Designing a minibinder against ribosomal protein bS6

The target is bS6 from Mycoplasmatota, a protein of the small ribosomal subunit. The binding site spans a beta sheet and the loops and helical segments beside it, mixing hydrophobic side chains with charged ones.

Target sequence: MSKYEIMMIVDPKADVKVAFDLLSEVFGKGVQKAEKLENNRLAYKIKKSEFGQYVLANVETEGSNISEFTRRTNIIKEVLKITCYQLR

The starting binder, 72 residues long: QEEKFSEKEMIEIKKFSMDFLIELNEKGYSKEEAMEVAREFFKENDSPMMRRAKRRIMAFLEGRGKGVWKDQ

Every structure and binding outcome described here is computed, and none is measured. Each step changes the parent, meaning the best design so far, and its changes are carried forward only if the result ranks higher.

What happens when binder glutamate 26 goes to proline and lysine 70 to arginine? Glu26, in helix 1, grazes target Phe51, while Lys70, in a loop, has no steady partner. Predicted affinity falls sharply, and the binder can no longer be placed reliably. Proline may disrupt the helix, though the two changes cannot be judged separately.

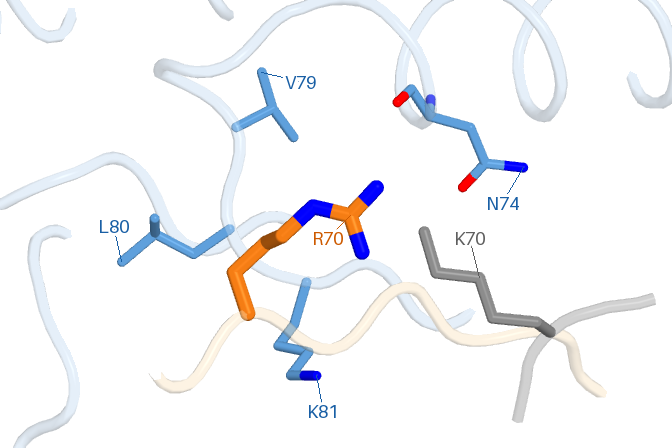
Binder lysine 70 to arginine, overlaid on the parent's pose near target Asn74, Val79, Leu80 and Lys81, with the old side chain gray, the new one orange and target residues blue. Each close-up shows one of several predicted models, with close polar atoms joined by dashes; the description keeps to bonds found in a majority of the models.

How does phenylalanine 60 to methionine fare? This ring in binder helix 3 rests against target Thr83 and Tyr85. The variant ranks far lower. Methionine reaches the same residues, but binder Arg56 loses its backbone hydrogen bond to target Tyr85, and binder Lys15 its salt bridge to target Glu50. Despite some new packing elsewhere, a flexible chain probably braces this region less well than a ring.

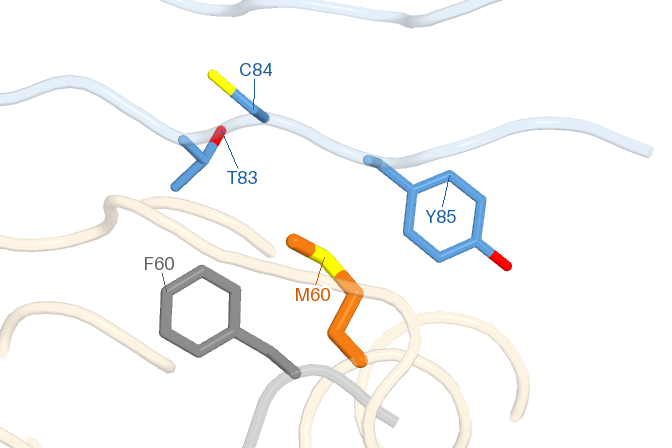
Binder phenylalanine 60 to methionine, beside target Thr83, Cys84 and Tyr85.

What follows from leucine 21 to arginine, at a helix 1 position that only brushes target Tyr85? The change is expected to hurt badly. Arginine makes just a glancing contact with target Thr83, and the binder shifts, parting its Arg56 from target Tyr85 and its Phe60 from target Thr83. Leucine may support the binder's own fold in a way a charged residue cannot.

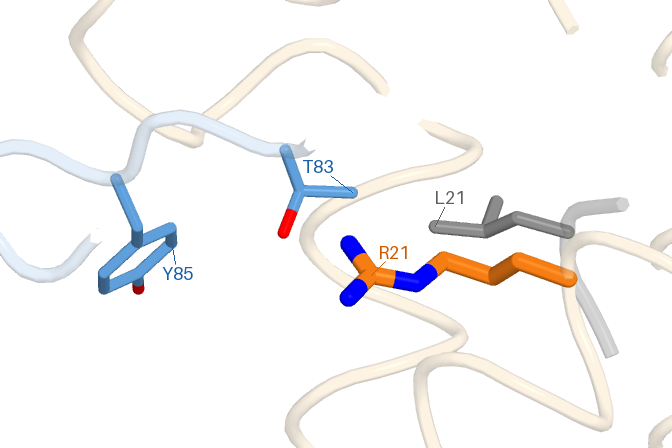
Binder leucine 21 to arginine, near target Thr83 and Tyr85.

What does aspartate 19 to asparagine do? In binder helix 1, Asp19 lies against target Phe51 and Tyr54 and hydrogen-bonds to the latter. Predicted affinity rises, and this design becomes the parent. Asparagine keeps those contacts and adds a hydrogen bond to the backbone of target Ser49, while binder Glu23 settles against target Ile46. An amide can donate hydrogen bonds as well as accept them, which may suit this target loop.

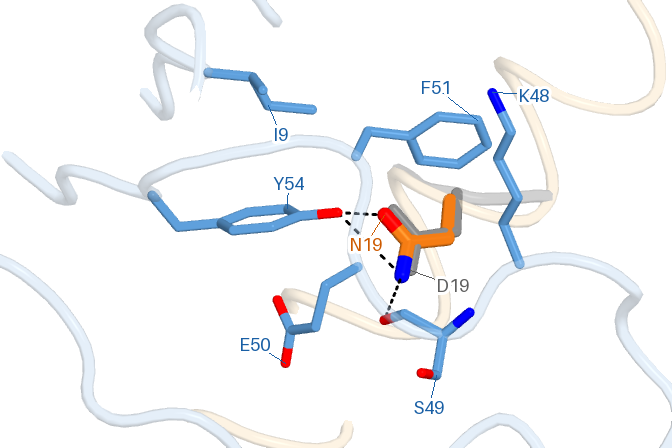
Binder aspartate 19 to asparagine, with target Ser49, Phe51, Tyr54 and their neighbours.

Does methionine 18 to leucine matter? From binder helix 1, Met18 nestles among target Met7, Ile9, Lys81, Ile82 and Thr83. The variant ranks lower. On the target, leucine gains Tyr54 but gives up Lys81 and Ile82, suggesting that the longer, unbranched methionine spans this patch of sheet better.

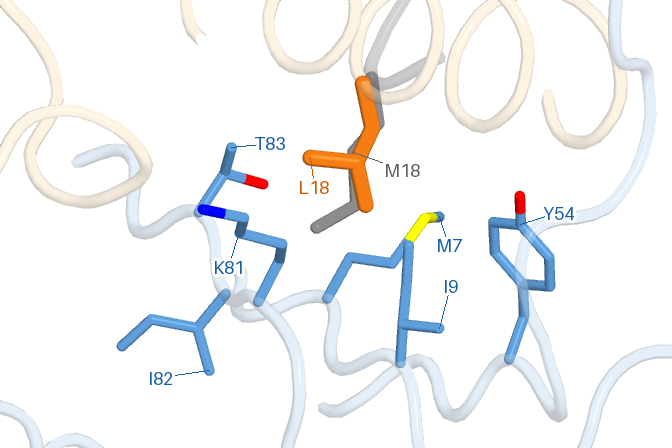
Binder methionine 18 to leucine, among target Met7, Ile9, Tyr54, Lys81, Ile82 and Thr83.

What about lysine 15 to methionine, also in helix 1? The lysine lies along target Met7, Leu37 and Tyr54, hydrogen-bonds to the backbone of target Glu38 and pairs with target Glu50. Predicted affinity is essentially unchanged, so the parent stays. Methionine keeps the packing without either polar link, which suggests that lysine's hydrocarbon stem does much of the work.

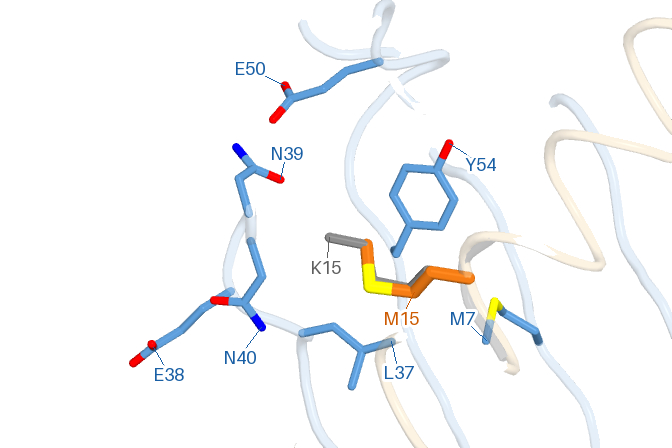
Binder lysine 15 to methionine, facing target Met7, Leu37, Glu38, Glu50 and Tyr54.

How do lysine 15 to glutamine and glutamate 23 to isoleucine perform together? Binder Lys15 has the contacts just described, and Glu23, further along the helix, touches target Ile46 and Phe51 and hydrogen-bonds to the backbone of target Lys48. The pair is predicted to diminish binding. Glutamine keeps target Met7, Leu37 and Glu38 and adds Asn40, but loses Tyr54 and Glu50. Isoleucine preserves the packing without the hydrogen bond. Either change could be responsible.

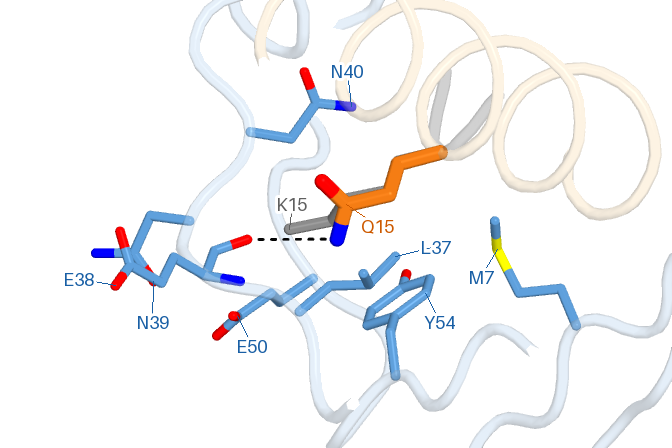
Binder lysine 15 to glutamine, with target Met7, Leu37, Glu38, Asn40, Glu50 and Tyr54.

What if the change is lysine 15 to arginine, starting from the same packing and polar links? The design ranks about level with the parent and is not kept. Arginine retains the links to target Glu38 and Glu50 and rests on target Leu37 and Tyr54, though no longer on Met7. One long, positive side chain apparently substitutes for the other.

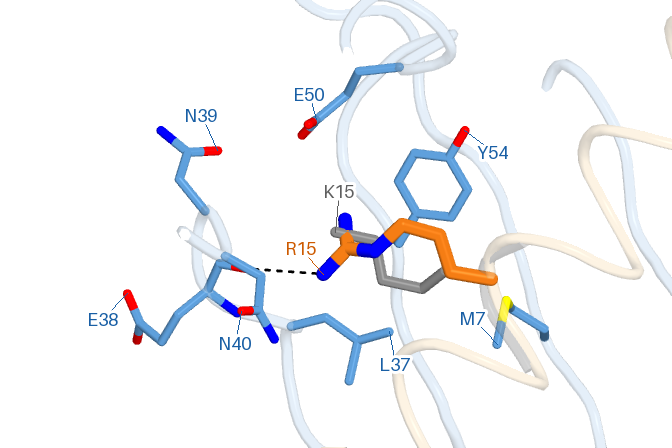
Binder lysine 15 to arginine, beside target Met7, Leu37, Glu38, Glu50 and Tyr54.

What comes of phenylalanine 60 to glutamate, replacing the binder ring that sits on target Thr83 and Tyr85? Predicted affinity falls steeply. No dependable bound arrangement emerges, so there are no new contacts to inspect. Burying a charge where the ring lay is probably costly.

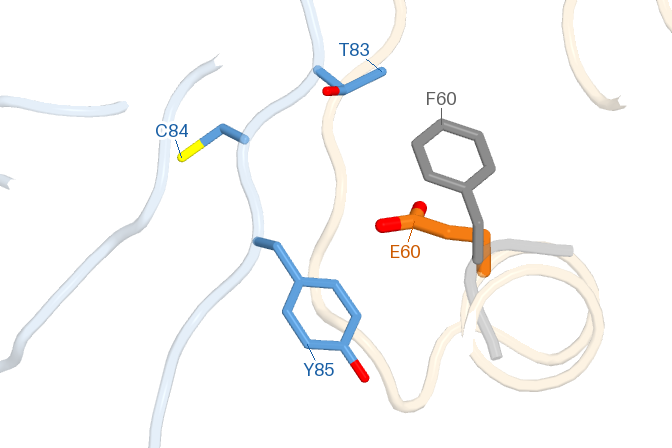
Binder phenylalanine 60 to glutamate, with target Thr83, Cys84 and Tyr85.

Does arginine 64 to asparagine alter the prediction? This binder loop residue only skims target Cys84, Tyr85 and Gln86. The change is expected neither to help nor to hurt, and the parent stands. Asparagine skims the same residues, so this side chain seems to contribute little.

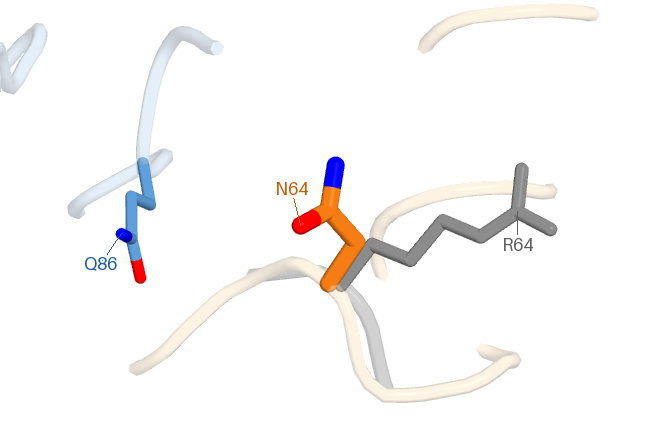
Binder arginine 64 to asparagine, near target Gln86.

How does glutamate 7 to tryptophan turn out? Early in binder helix 1, Glu7 forms a salt bridge with target Lys33 but also sits near the negative target Glu35. Predicted affinity holds steady, and glutamate stays. Tryptophan leans on target Glu35, and this packing, with the relief of repulsion, may offset the lost salt bridge.

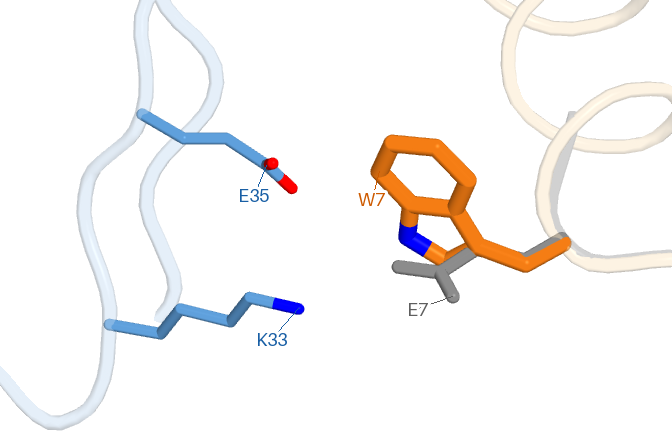
Binder glutamate 7 to tryptophan, beside target Lys33 and Glu35.

What is the effect of isoleucine 22 to valine, where binder helix 1 meets target Phe51 and Lys81? It is predicted to boost binding, giving a new parent that also carries Asn19. Valine touches the same residues, and target Lys81 gains a hydrogen bond with binder Asn25 and a salt bridge with binder Glu26. The smaller side chain may let the helix settle closer to that lysine, although some packing by binder Lys15 and Glu23 is lost.

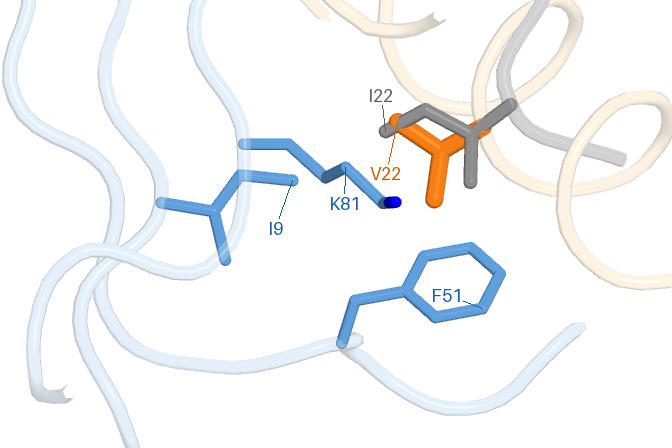
Binder isoleucine 22 to valine, with target Ile9, Phe51 and Lys81.

On this parent, what does returning asparagine 19 to aspartate do? Here binder Asn19 touches target Phe51 and Tyr54 and hydrogen-bonds to the tyrosine, without the bond to target Ser49. The two designs rank about the same, so asparagine remains. Aspartate keeps those contacts and adds a salt bridge to target Lys47. Asparagine's earlier advantage seems to depend on its surroundings.

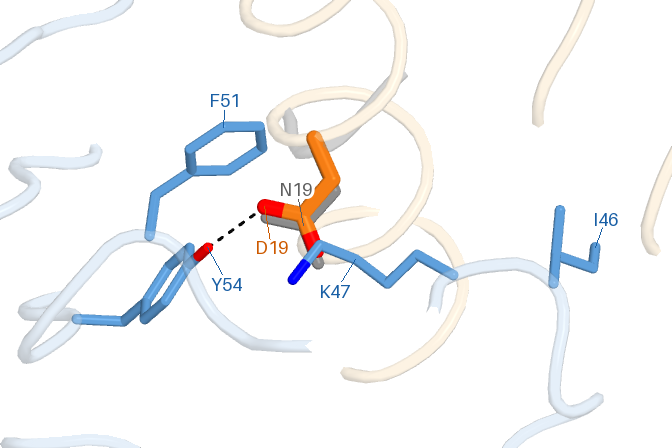
Binder asparagine 19 to aspartate, near target Ile46, Lys47, Phe51 and Tyr54.

What happens with glutamate 26 to histidine, given this binder residue's salt bridge to target Lys81? Predicted affinity hardly moves, and the parent is retained. Histidine finds no lasting partner on the target. The salt bridge appears to be worth little, perhaps because water competes for charges at the edge of the interface.

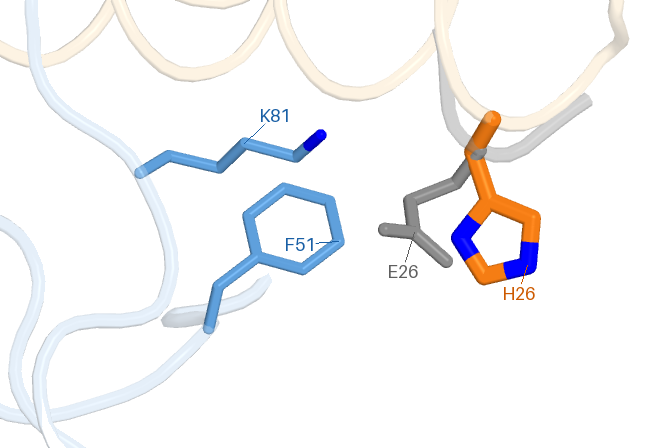
Binder glutamate 26 to histidine, beside target Phe51 and Lys81.

How does the binder respond to glutamate 12 to phenylalanine together with lysine 14 to phenylalanine? In helix 1, Glu12 lightly contacts target Asn40, Arg41, Ala43 and Tyr44, while Lys14 forms a salt bridge with target Glu5. The result ranks far lower. Binder Phe12 meets target Leu42, and binder Phe14 lies over target Glu5, Met7 and Leu56. The salt bridge disappears, as do polar links to target Lys33 and Lys81. Covering target Glu5 with an uncharged ring is a plausible cause, but neither change is tested alone.

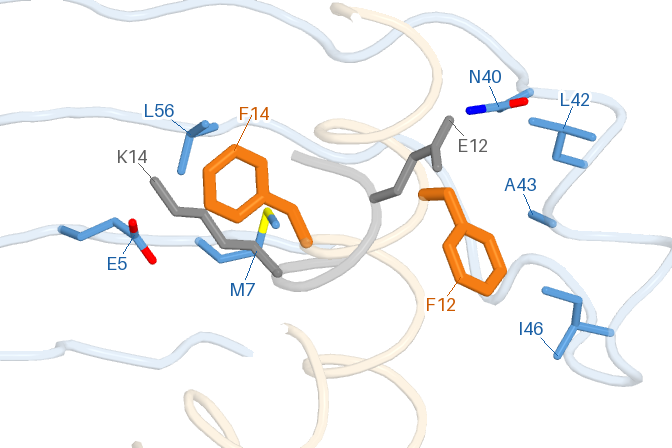
Binder glutamate 12 and lysine 14 each changed to phenylalanine, with target Glu5, Met7, Leu42, Leu56 and nearby residues.

What results from lysine 4 to histidine with arginine 56 to lysine? Binder Lys4, in a loop, makes no stable target contact. Arg56, in helix 3, pairs with target Glu5, rests on target Tyr85 and makes a backbone hydrogen bond to it. Predicted affinity rises, and both changes are kept. Binder His4 stays free of the target, and Lys56 repeats arginine's contacts. Elsewhere, binder Glu12 now touches target Leu42, and binder Lys14 touches target Leu56. The contacts at the changed positions do not explain the gain, and neither change can be credited alone.

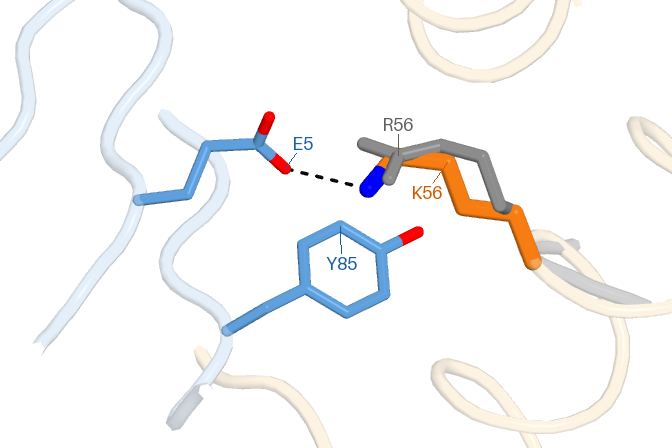
Binder arginine 56 to lysine, beside target Glu5 and Tyr85.

The best design overall combines lysine 4 to histidine, aspartate 19 to asparagine, isoleucine 22 to valine and arginine 56 to lysine. It ranks far higher than the starting binder, and its interface is predicted with confidence.

Its sequence: QEEHFSEKEMIEIKKFSMNFLVELNEKGYSKEEAMEVAREFFKENDSPMMRRAKRKIMAFLEGRGKGVWKDQ

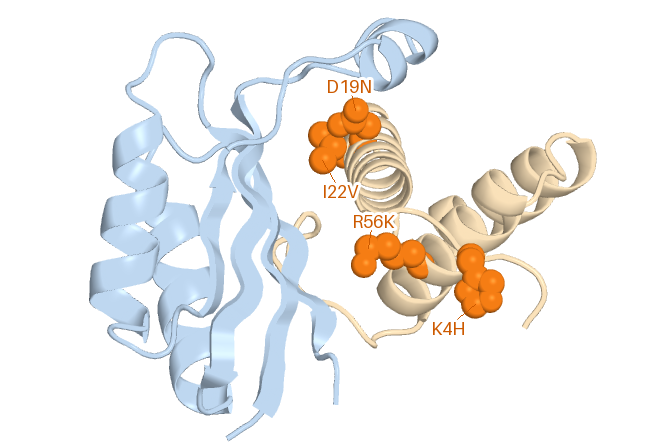
The whole final complex, with the target pale blue, the binder pale orange and side chains that differ from the start shown as orange spheres.

For this target, the predictions favor a binder that lays helix 1 across the sheet. That helix is best served by a long, flexible methionine at 18, a compact valine at 22, and asparagine or aspartate at 19 to hydrogen-bond with target Tyr54. Binder position 15 accepts the long chains of lysine, arginine or methionine. Helix 3 contributes an aromatic Phe60 against target Thr83 and Tyr85, and every parent keeps positive residues at binder positions 14 and 56 beside target Glu5. Binder Lys66 and Val68 pair backbone to backbone with target Cys84 and Ile82, though no step tests them.

Binder positions 7, 26 and 64 each tolerate a replacement without predicted gain. The predictions argue against methionine or glutamate at 60, arginine at 21 and leucine at 18. On the less certain evidence of paired changes, they also discourage proline within helix 1, phenylalanines at 12 and 14, and glutamine at 15 combined with isoleucine at 23.